Designing a minibinder against a phage gp6-like head-tail connector protein

The target is a phage gp6-like head-tail connector protein from Gammaproteobacteria.

Target sequence: MVTLEQVKFQCRIEHEDEDALLAGYMAAARDHIQQHIDRTIYELAVPEDDEYGVIDNASIDQATLLIVGHWYAHREAVSESSMIEVPMGAKALLQPYRRMGT

Starting minibinder, 86 residues: HLSPEEYARYIAFSNLLAITLGEALNELIAYYDENGLEFTLDLQDYVFMRMYEAFEEAFENFETDEETEAYLNEKKDELVEEIKAQ

Here is the predicted structure of the unmutated complex.
């Protein structure tokens, strides 16, 4: 699971002034990843009745960091349309986890 | 395209890529910060592209996590030193 401290290191942020913005980006990135792979991400265990669930892992974590870093770097221009954009590296890391037929 | 065994290996190797990519980025971000240099998104994309190429080569040439981890770490170290020399 990605932490706020990891995000701040990645974005070279040494203050607390944007913690709420970053937390919002982290939540949005998680939602965007789940939509992209068409699966629900679980922290500990996949429920038996969710055939397509996935446990959080290094690839999802790194994709999250890349997405949040991308949105933060473009934060003056970030809107609904801008938050649809994800970096090529994030898509590549998520490709193995995409549900068949998506 | 991929068989179940190939797909399981692809997943395992992709996790190794993510780990080594993260290590490369963390090291370079720290280096650039220490030296007053700007670590750009273009440079980040370049690092990703180089590590992804190494991952693809590993997937084509190796069967085990151990071989792949060693290869990706070697390519990570080479790339980090190459970029620091620029």
């Amino acid at each position: 699971m990605v932490t706020l401290e990891q995000v701040k290191f990645q974005c070279r942020i040494e203050h607390e002034d944007e913690d709420a913005l970053l937390a919002g980006y982290m939540a949005a990135a998680r939602d965007h990843i789940q939509q992209h792979i068409d699966r629900t991400i679980y922290e500990l265990a996949v429920p038996e009745d969710d055939e397509y669930g996935v446990i959080d892992n290094a690839s999802i974590d790194q994709a999250t960091l890349l997405i949040v870093g991308h949105w933060y770097a473009h934060r003056e221009a970030v809107s609904e349309s801008s938050m649809i954009e994800v970096p090529m590296g994030a898509k590549a890391l998520l490709q193995p986890y995409r549900r068949m037929g998506t | 395209h991929l068989s179940p065994e190939e797909y399981a290996r692809y997943i395992a190797f992709s996790n190794l890529l993510a780990i080594t990519l993260g290590e490369a980025l963390n090291e370079l971000i720290a280096y650039y910060d220490e030296n007053g240099l700007e670590f750009t998104l273009d440079l980040q994309d370049y690092v990703f592209m180089r590590m992804y190429e190494a991952f693809e080569e590993a997937f084509e040439n190796f069967e085990t996590d151990e071989e792949t981890e060693a290869y990706l770490n070697e390519k990570k170290d080479e790339l980090v030193e190459e970029i620091k020399a620029q």

All structures and outcomes here are computed predictions, untested by experiment.

The first trial is A18H. In the binder's first helix, A18 rests its methyl group against the target's A58 and S59. In this model, A18H appears to leave the binder far worse at binding than the starting design. The variant has no reliable placement on the target, probably because a histidine ring needs more room than this close approach offers. The alanine stays.

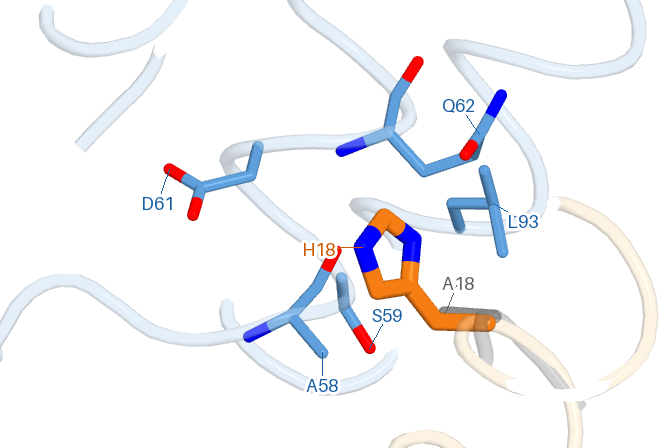
A18H overlaid on the earlier pose, with the old side chain in gray, the new one in orange and target residues A58, S59, D61, Q62 and L93 in blue. Only one of the repeated predictions is pictured each time, with dashes for its possible hydrogen bonds; a bond that most other predictions lack is treated as absent in the text.

Next is F13N, which replaces a first-helix phenylalanine that has no consistent contact with the target. The variant is predicted to roughly preserve affinity. The asparagine finds no partner either, while binder S14 loses its backbone hydrogen bond to target S59, and binder D33 loses its packing and salt bridge with target R12. Those links seem dispensable, but with nothing gained, the substitution is not kept.

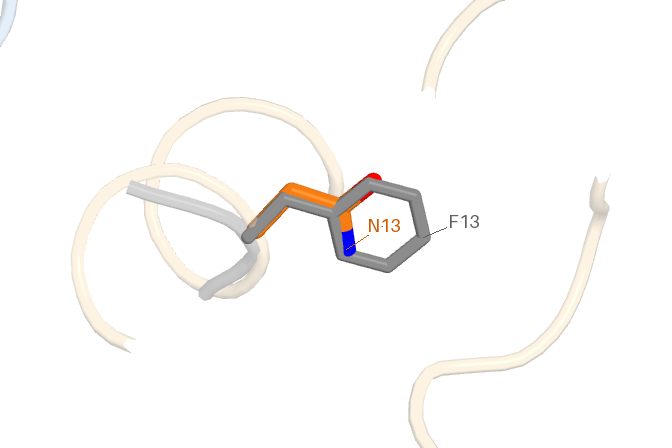
F13N on the binder, with no target residue near enough to draw.

N15L puts a hydrophobic side chain where the first helix's asparagine hydrogen-bonds to target Y97. The short version: predicted binding is much worse than for the starting design. No convincing bound arrangement emerges. Leucine is about the size of asparagine but cannot hydrogen-bond through its side chain, so it may leave the tyrosine's hydroxyl covered and unpaired. It is set aside.

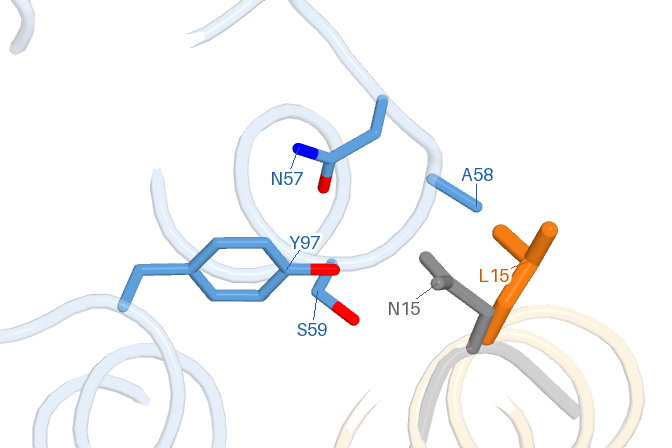
N15L overlaid on the earlier pose, beside target N57, A58, S59 and Y97.

Farther along the same helix, N26W changes an asparagine that lies against target F9. As a result, predicted affinity falls sharply, and the binder's position becomes uncertain. Aromatic rings often pair well, but only when space and angle allow, and tryptophan may simply be too large for this gap. N26 remains.

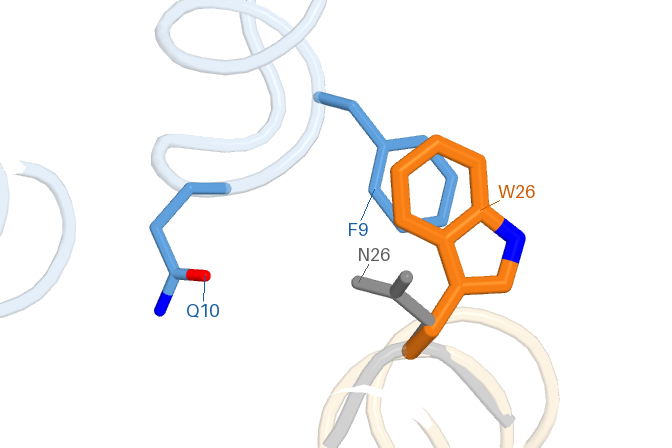
N26W next to target F9 and Q10.

I29G removes a first-helix side chain that nestles among target F9, Q10 and R12. Modelled binding is far worse than that of the best design so far, still the starting sequence, and no trustworthy complex is found. Glycine offers no side chain for packing and tends to loosen helices, and either effect could be responsible. The change is dropped.

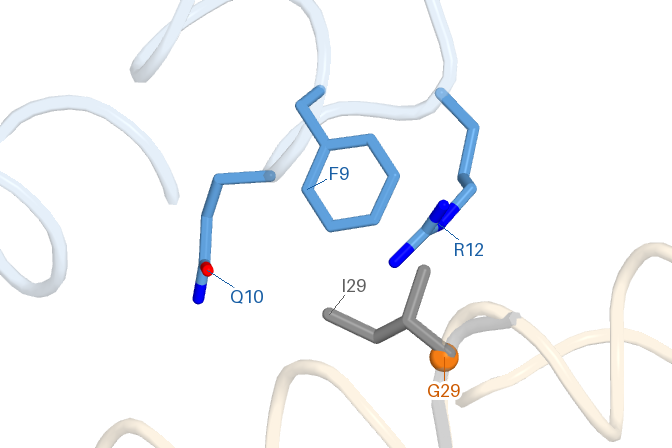
I29G with target F9, Q10 and R12.

L17W enlarges a first-helix leucine that makes a hydrophobic contact with target L93. With this substitution, the complex is expected to form far less readily. The binder has no clear place on the target. Both side chains are hydrophobic, so the likely trouble is fitting a broad, rigid ring into a leucine's space. The design keeps L17.

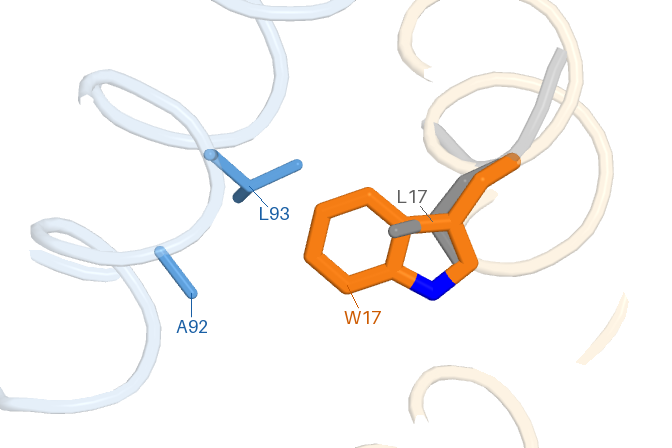
L17W beside target A92 and L93.

G22A adds a methyl group where the first helix only grazes target Q62. In this model, it appears to leave the binder worse at binding. Alanine still just grazes Q62, but binder S14 loses its backbone hydrogen bond to target S59, and binder I19 comes away from target A58. Although alanine usually suits a helix better than glycine, even this small addition may nudge the helix off the surface. G22 stays.

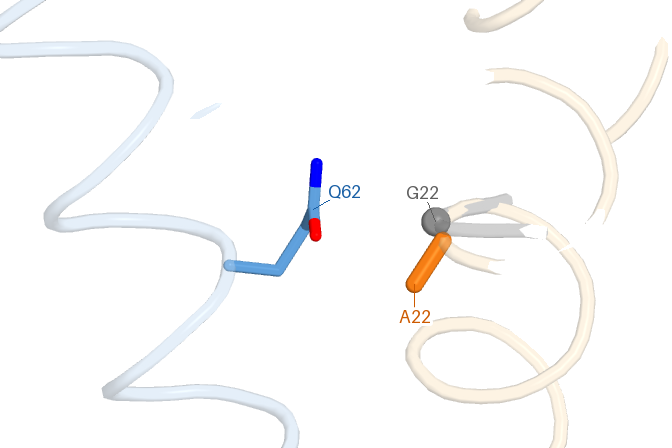
G22A near target Q62.

Y10M exchanges a first-helix tyrosine, which leans on target P96, for flexible methionine. The variant is predicted to lower affinity greatly, and its bound position cannot be established. Aromatic rings stack well on proline, and methionine may be a poor stand-in for the tyrosine's shape and chemistry. It is not adopted.

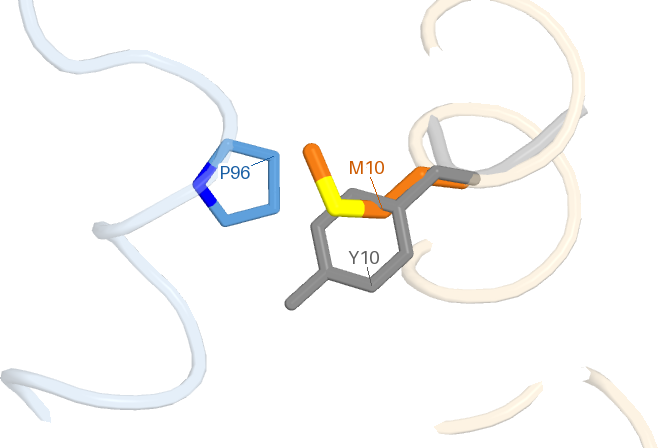
Y10M beside target P96.

A18G returns to the binder alanine that sits against target A58 and S59, this time removing its methyl group. In short, much weaker binding is expected, with no dependable docking. Since histidine and glycine both fare badly, the site seems sized for alanine, though glycine's flexibility may also hurt the helix. The starting design stands.

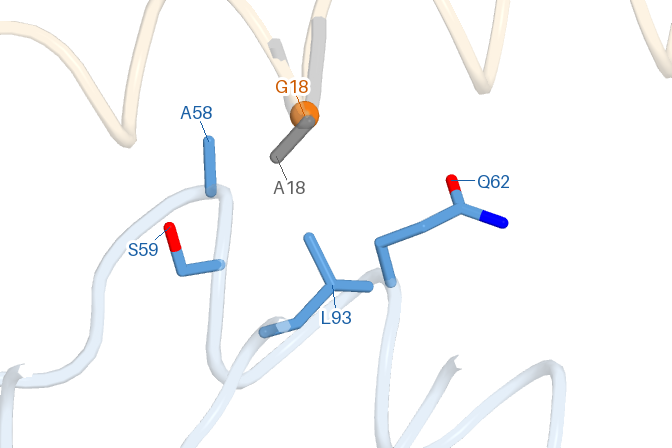
A18G overlaid on the earlier pose, with target A58, S59, Q62 and L93.

E38K reverses a charge in the loop after the binder's first helix, where the glutamate has no lasting target contact. Computed affinity decreases as a result. Lysine makes no lasting contact either, and binder Y52 loses its packing against target A92. Repulsion from nearby target R12 is conceivable, but the contacts do not settle the cause. E38 is retained.

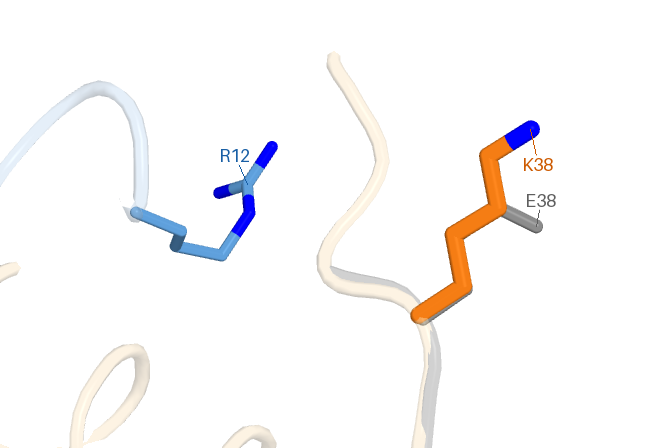
E38K and target R12.

N15D gives a negative charge to the first-helix position that hydrogen-bonds to target Y97, while hardly altering its shape. With N15D, the complex is predicted to form more readily than with the starting design. The aspartate keeps the bond to Y97 and also bonds to target S59. Elsewhere, binder Y7 gains packing against target P96, while binder S14 loses its backbone bond to S59 and binder D33 stops packing against target R12.

A carboxylate is a good acceptor for serine and tyrosine hydroxyls, which plausibly explains the gain and fits the poor showing of leucine here. N15D is carried forward in the best design so far.

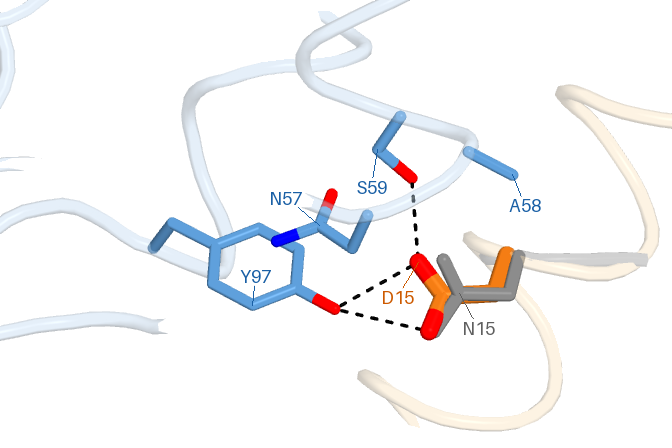
N15D among target N57, A58, S59 and Y97.

On that background, L21Y replaces a first-helix leucine that lightly brushes target Q62 and L93. In this model, the substitution appears to make the binder worse at binding. Tyrosine presses against target Q62 and L66, and binder F48 picks up target L93, but binder Y52 leaves target A92. The larger ring may shift how the second helix sits, so that new contacts come with a poorer overall fit. L21 stays.

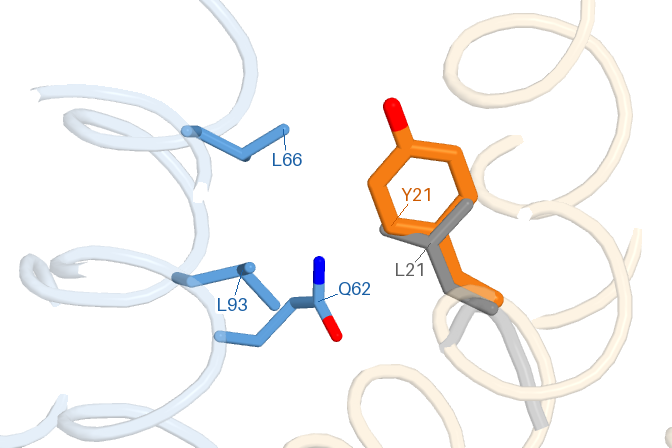
L21Y with target Q62, L66 and L93.

I29Y puts an aromatic ring in place of the binder isoleucine that meets target F9, Q10 and R12. The variant is predicted to have far lower affinity than the N15D design, and it finds no well-defined position on the target. Together with the glycine result, this suggests a site that needs filling but only has room for something compact. I29 is kept.

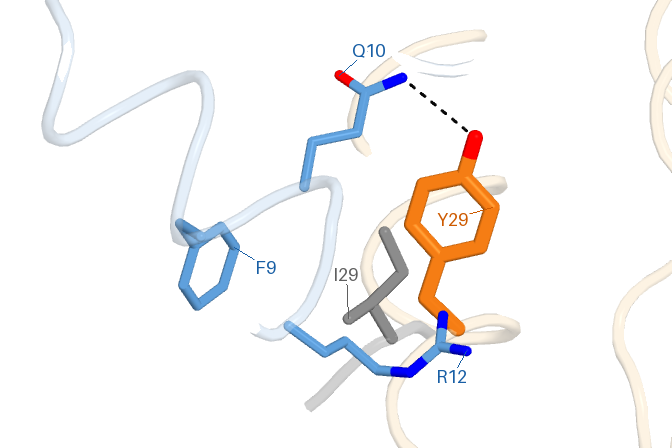
I29Y beside target F9, Q10 and R12.

E53D shortens an acidic side chain in the binder's second helix that does not regularly touch the target. The short version: little or no change in predicted binding. Aspartate also stays out of the interface, although binder Y7 no longer packs against target P96. Keeping the same charge away from the target probably disturbs little. The substitution is not carried forward.

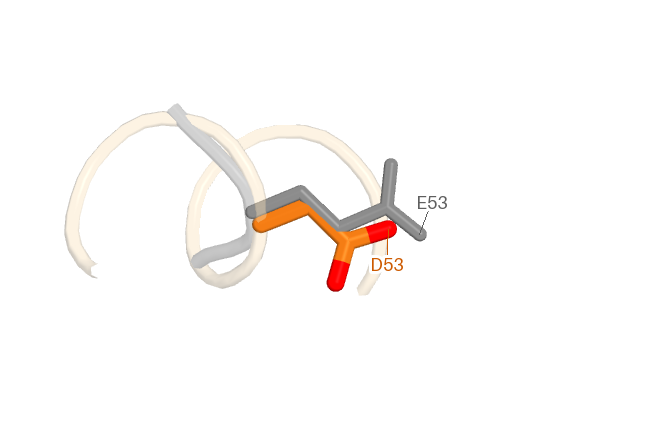
E53D on the binder, with no target residue within drawing range.

Also in the second helix, F48I replaces a ring that lies over target G89 and A92. As a result, modelled affinity drops steeply. Isoleucine touches target L66 and G89 but no longer A92, and binder L17 loses its hold on target L93. Small residues like glycine and alanine leave a shallow patch on a helix, which a flat ring probably covers better than a branched chain. F48 remains.

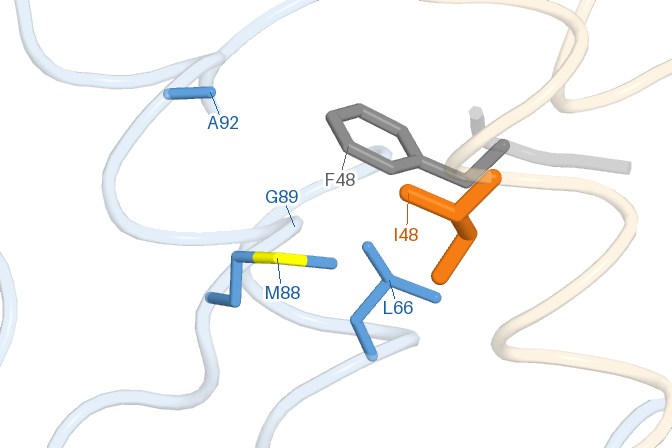
F48I with target L66, M88, G89 and A92.

I11F swaps a first-helix isoleucine, tucked against target Y97, for phenylalanine. Predicted binding is far worse than that of the best design so far. The binder docks differently, with the new ring against target H70 and P87. A likely reading is that phenylalanine does not fit the original site and the alternative arrangement is a poor replacement. The change is discarded.

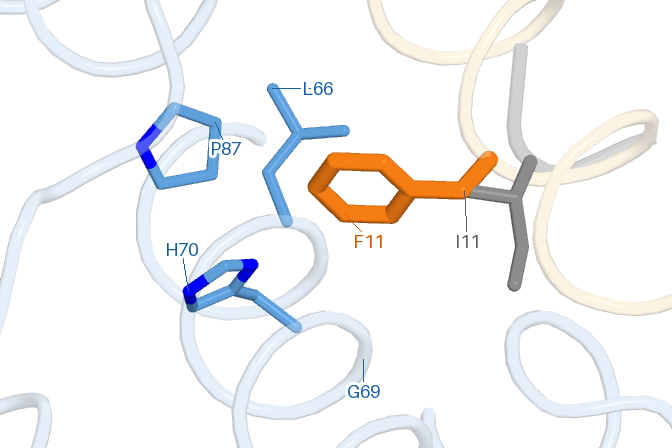
I11F with the two binders superimposed, showing target L66, G69, H70 and P87.

Y10F removes only the hydroxyl from the binder tyrosine that rests on target P96. After this substitution, the complex is expected to form much less readily. Phenylalanine still rests on P96, so the contacts do not explain the loss. Methionine lacks the hydroxyl too, which hints that the group matters, although no partner for it is evident. Y10 stays.

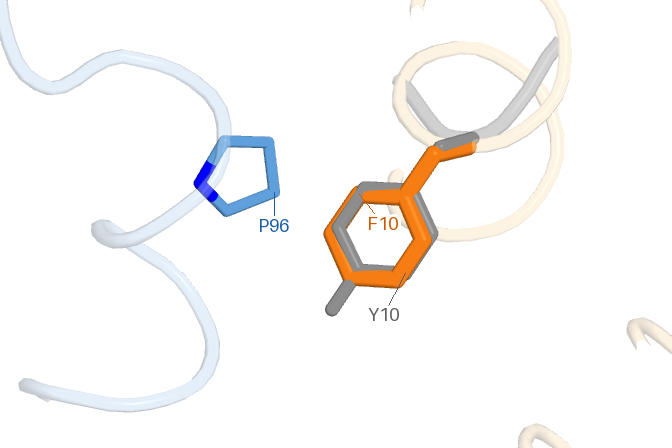
Y10F next to target P96.

L41V shortens a second-helix leucine that sits against target A73. In this model, L41V appears to weaken binding relative to the N15D design. Valine only skims A73, suggesting that leucine's extra reach is what makes this hydrophobic contact work. Valine is also less comfortable in helices. The leucine is retained.

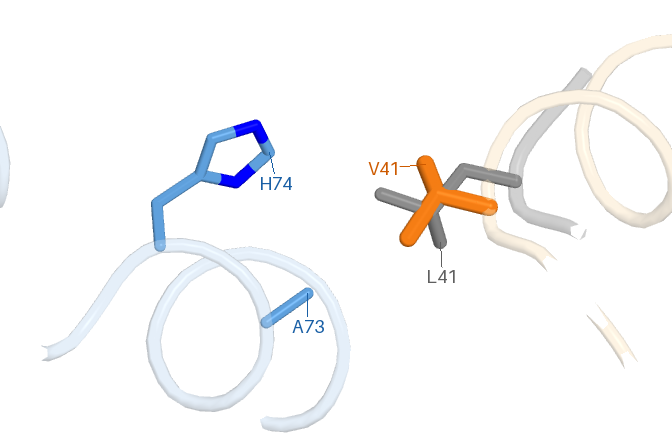
L41V near target A73 and H74.

S14N lengthens a first-helix serine that, in the N15D design, makes only glancing contact with target S59, L93 and P96. The variant is predicted to enhance affinity. Asparagine hydrogen-bonds to S59 and to the backbone of L93, and it packs against P96, while binder Y7 gives up its own packing on that proline. The longer amide, able both to donate and to accept hydrogen bonds, seems to span a gap that serine cannot. S14N is kept.

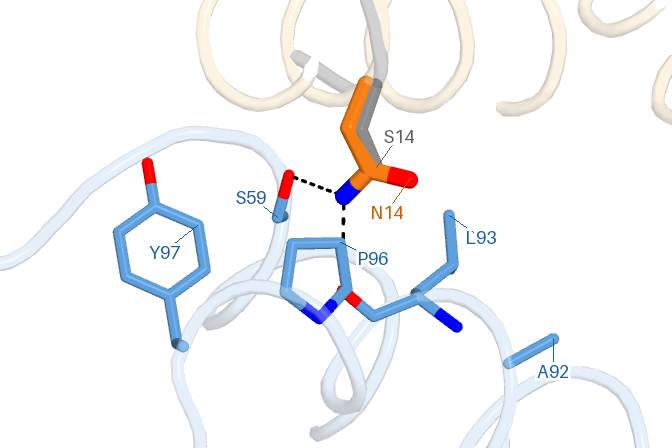
S14N among target S59, A92, L93, P96 and Y97.

The best design overall carries N15D and S14N. It is predicted to bind far better than the starting design, and its interface is modelled with confidence.

Final sequence: HLSPEEYARYIAFNDLLAITLGEALNELIAYYDENGLEFTLDLQDYVFMRMYEAFEEAFENFETDEETEAYLNEKKDELVEEIKAQ

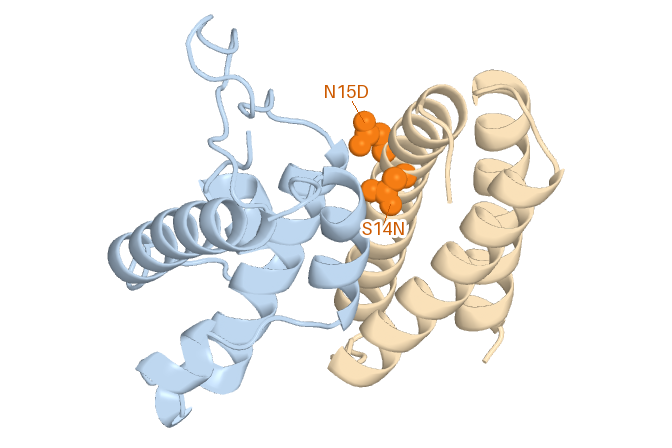
The whole final complex, with the target in pale blue, the binder in pale orange and the side chains changed by S14N and N15D as orange spheres.

For this target, the predictions favor a polar pair on the binder's first helix, facing target S59. Asparagine at position 14 links S59 with the target backbone at L93, and aspartate at position 15 pairs with target S59 and Y97. Both gains come from modest changes that add hydrogen bonding where the proteins already meet.

Around that pair, the predictions favor closely matched shapes. On the first helix, that means tyrosine at 10 against target P96, isoleucine at 11 against target P96 and Y97, leucine at 17 against target L93, and isoleucine at 29 among target F9, Q10 and R12. Alanine at 18 and glycine at 22 seem to let the helix lie close, and asparagine is preferred to tryptophan at 26. On the second helix, leucine at 41 reaches target A73, and phenylalanine at 48 covers target G89 and A92. Binder positions 13 and 53, outside the interface, tolerate the substitutions tried.

The predictions argue against introducing rings at binder positions 11, 17, 18, 21, 26 and 29, and against trimming the side chains at 10, 18, 29, 41 and 48. They also disfavor lysine at 38 and leucine at 15. What they reward is keeping the existing packing and giving the target's nearby polar groups partners of the right length and chemistry.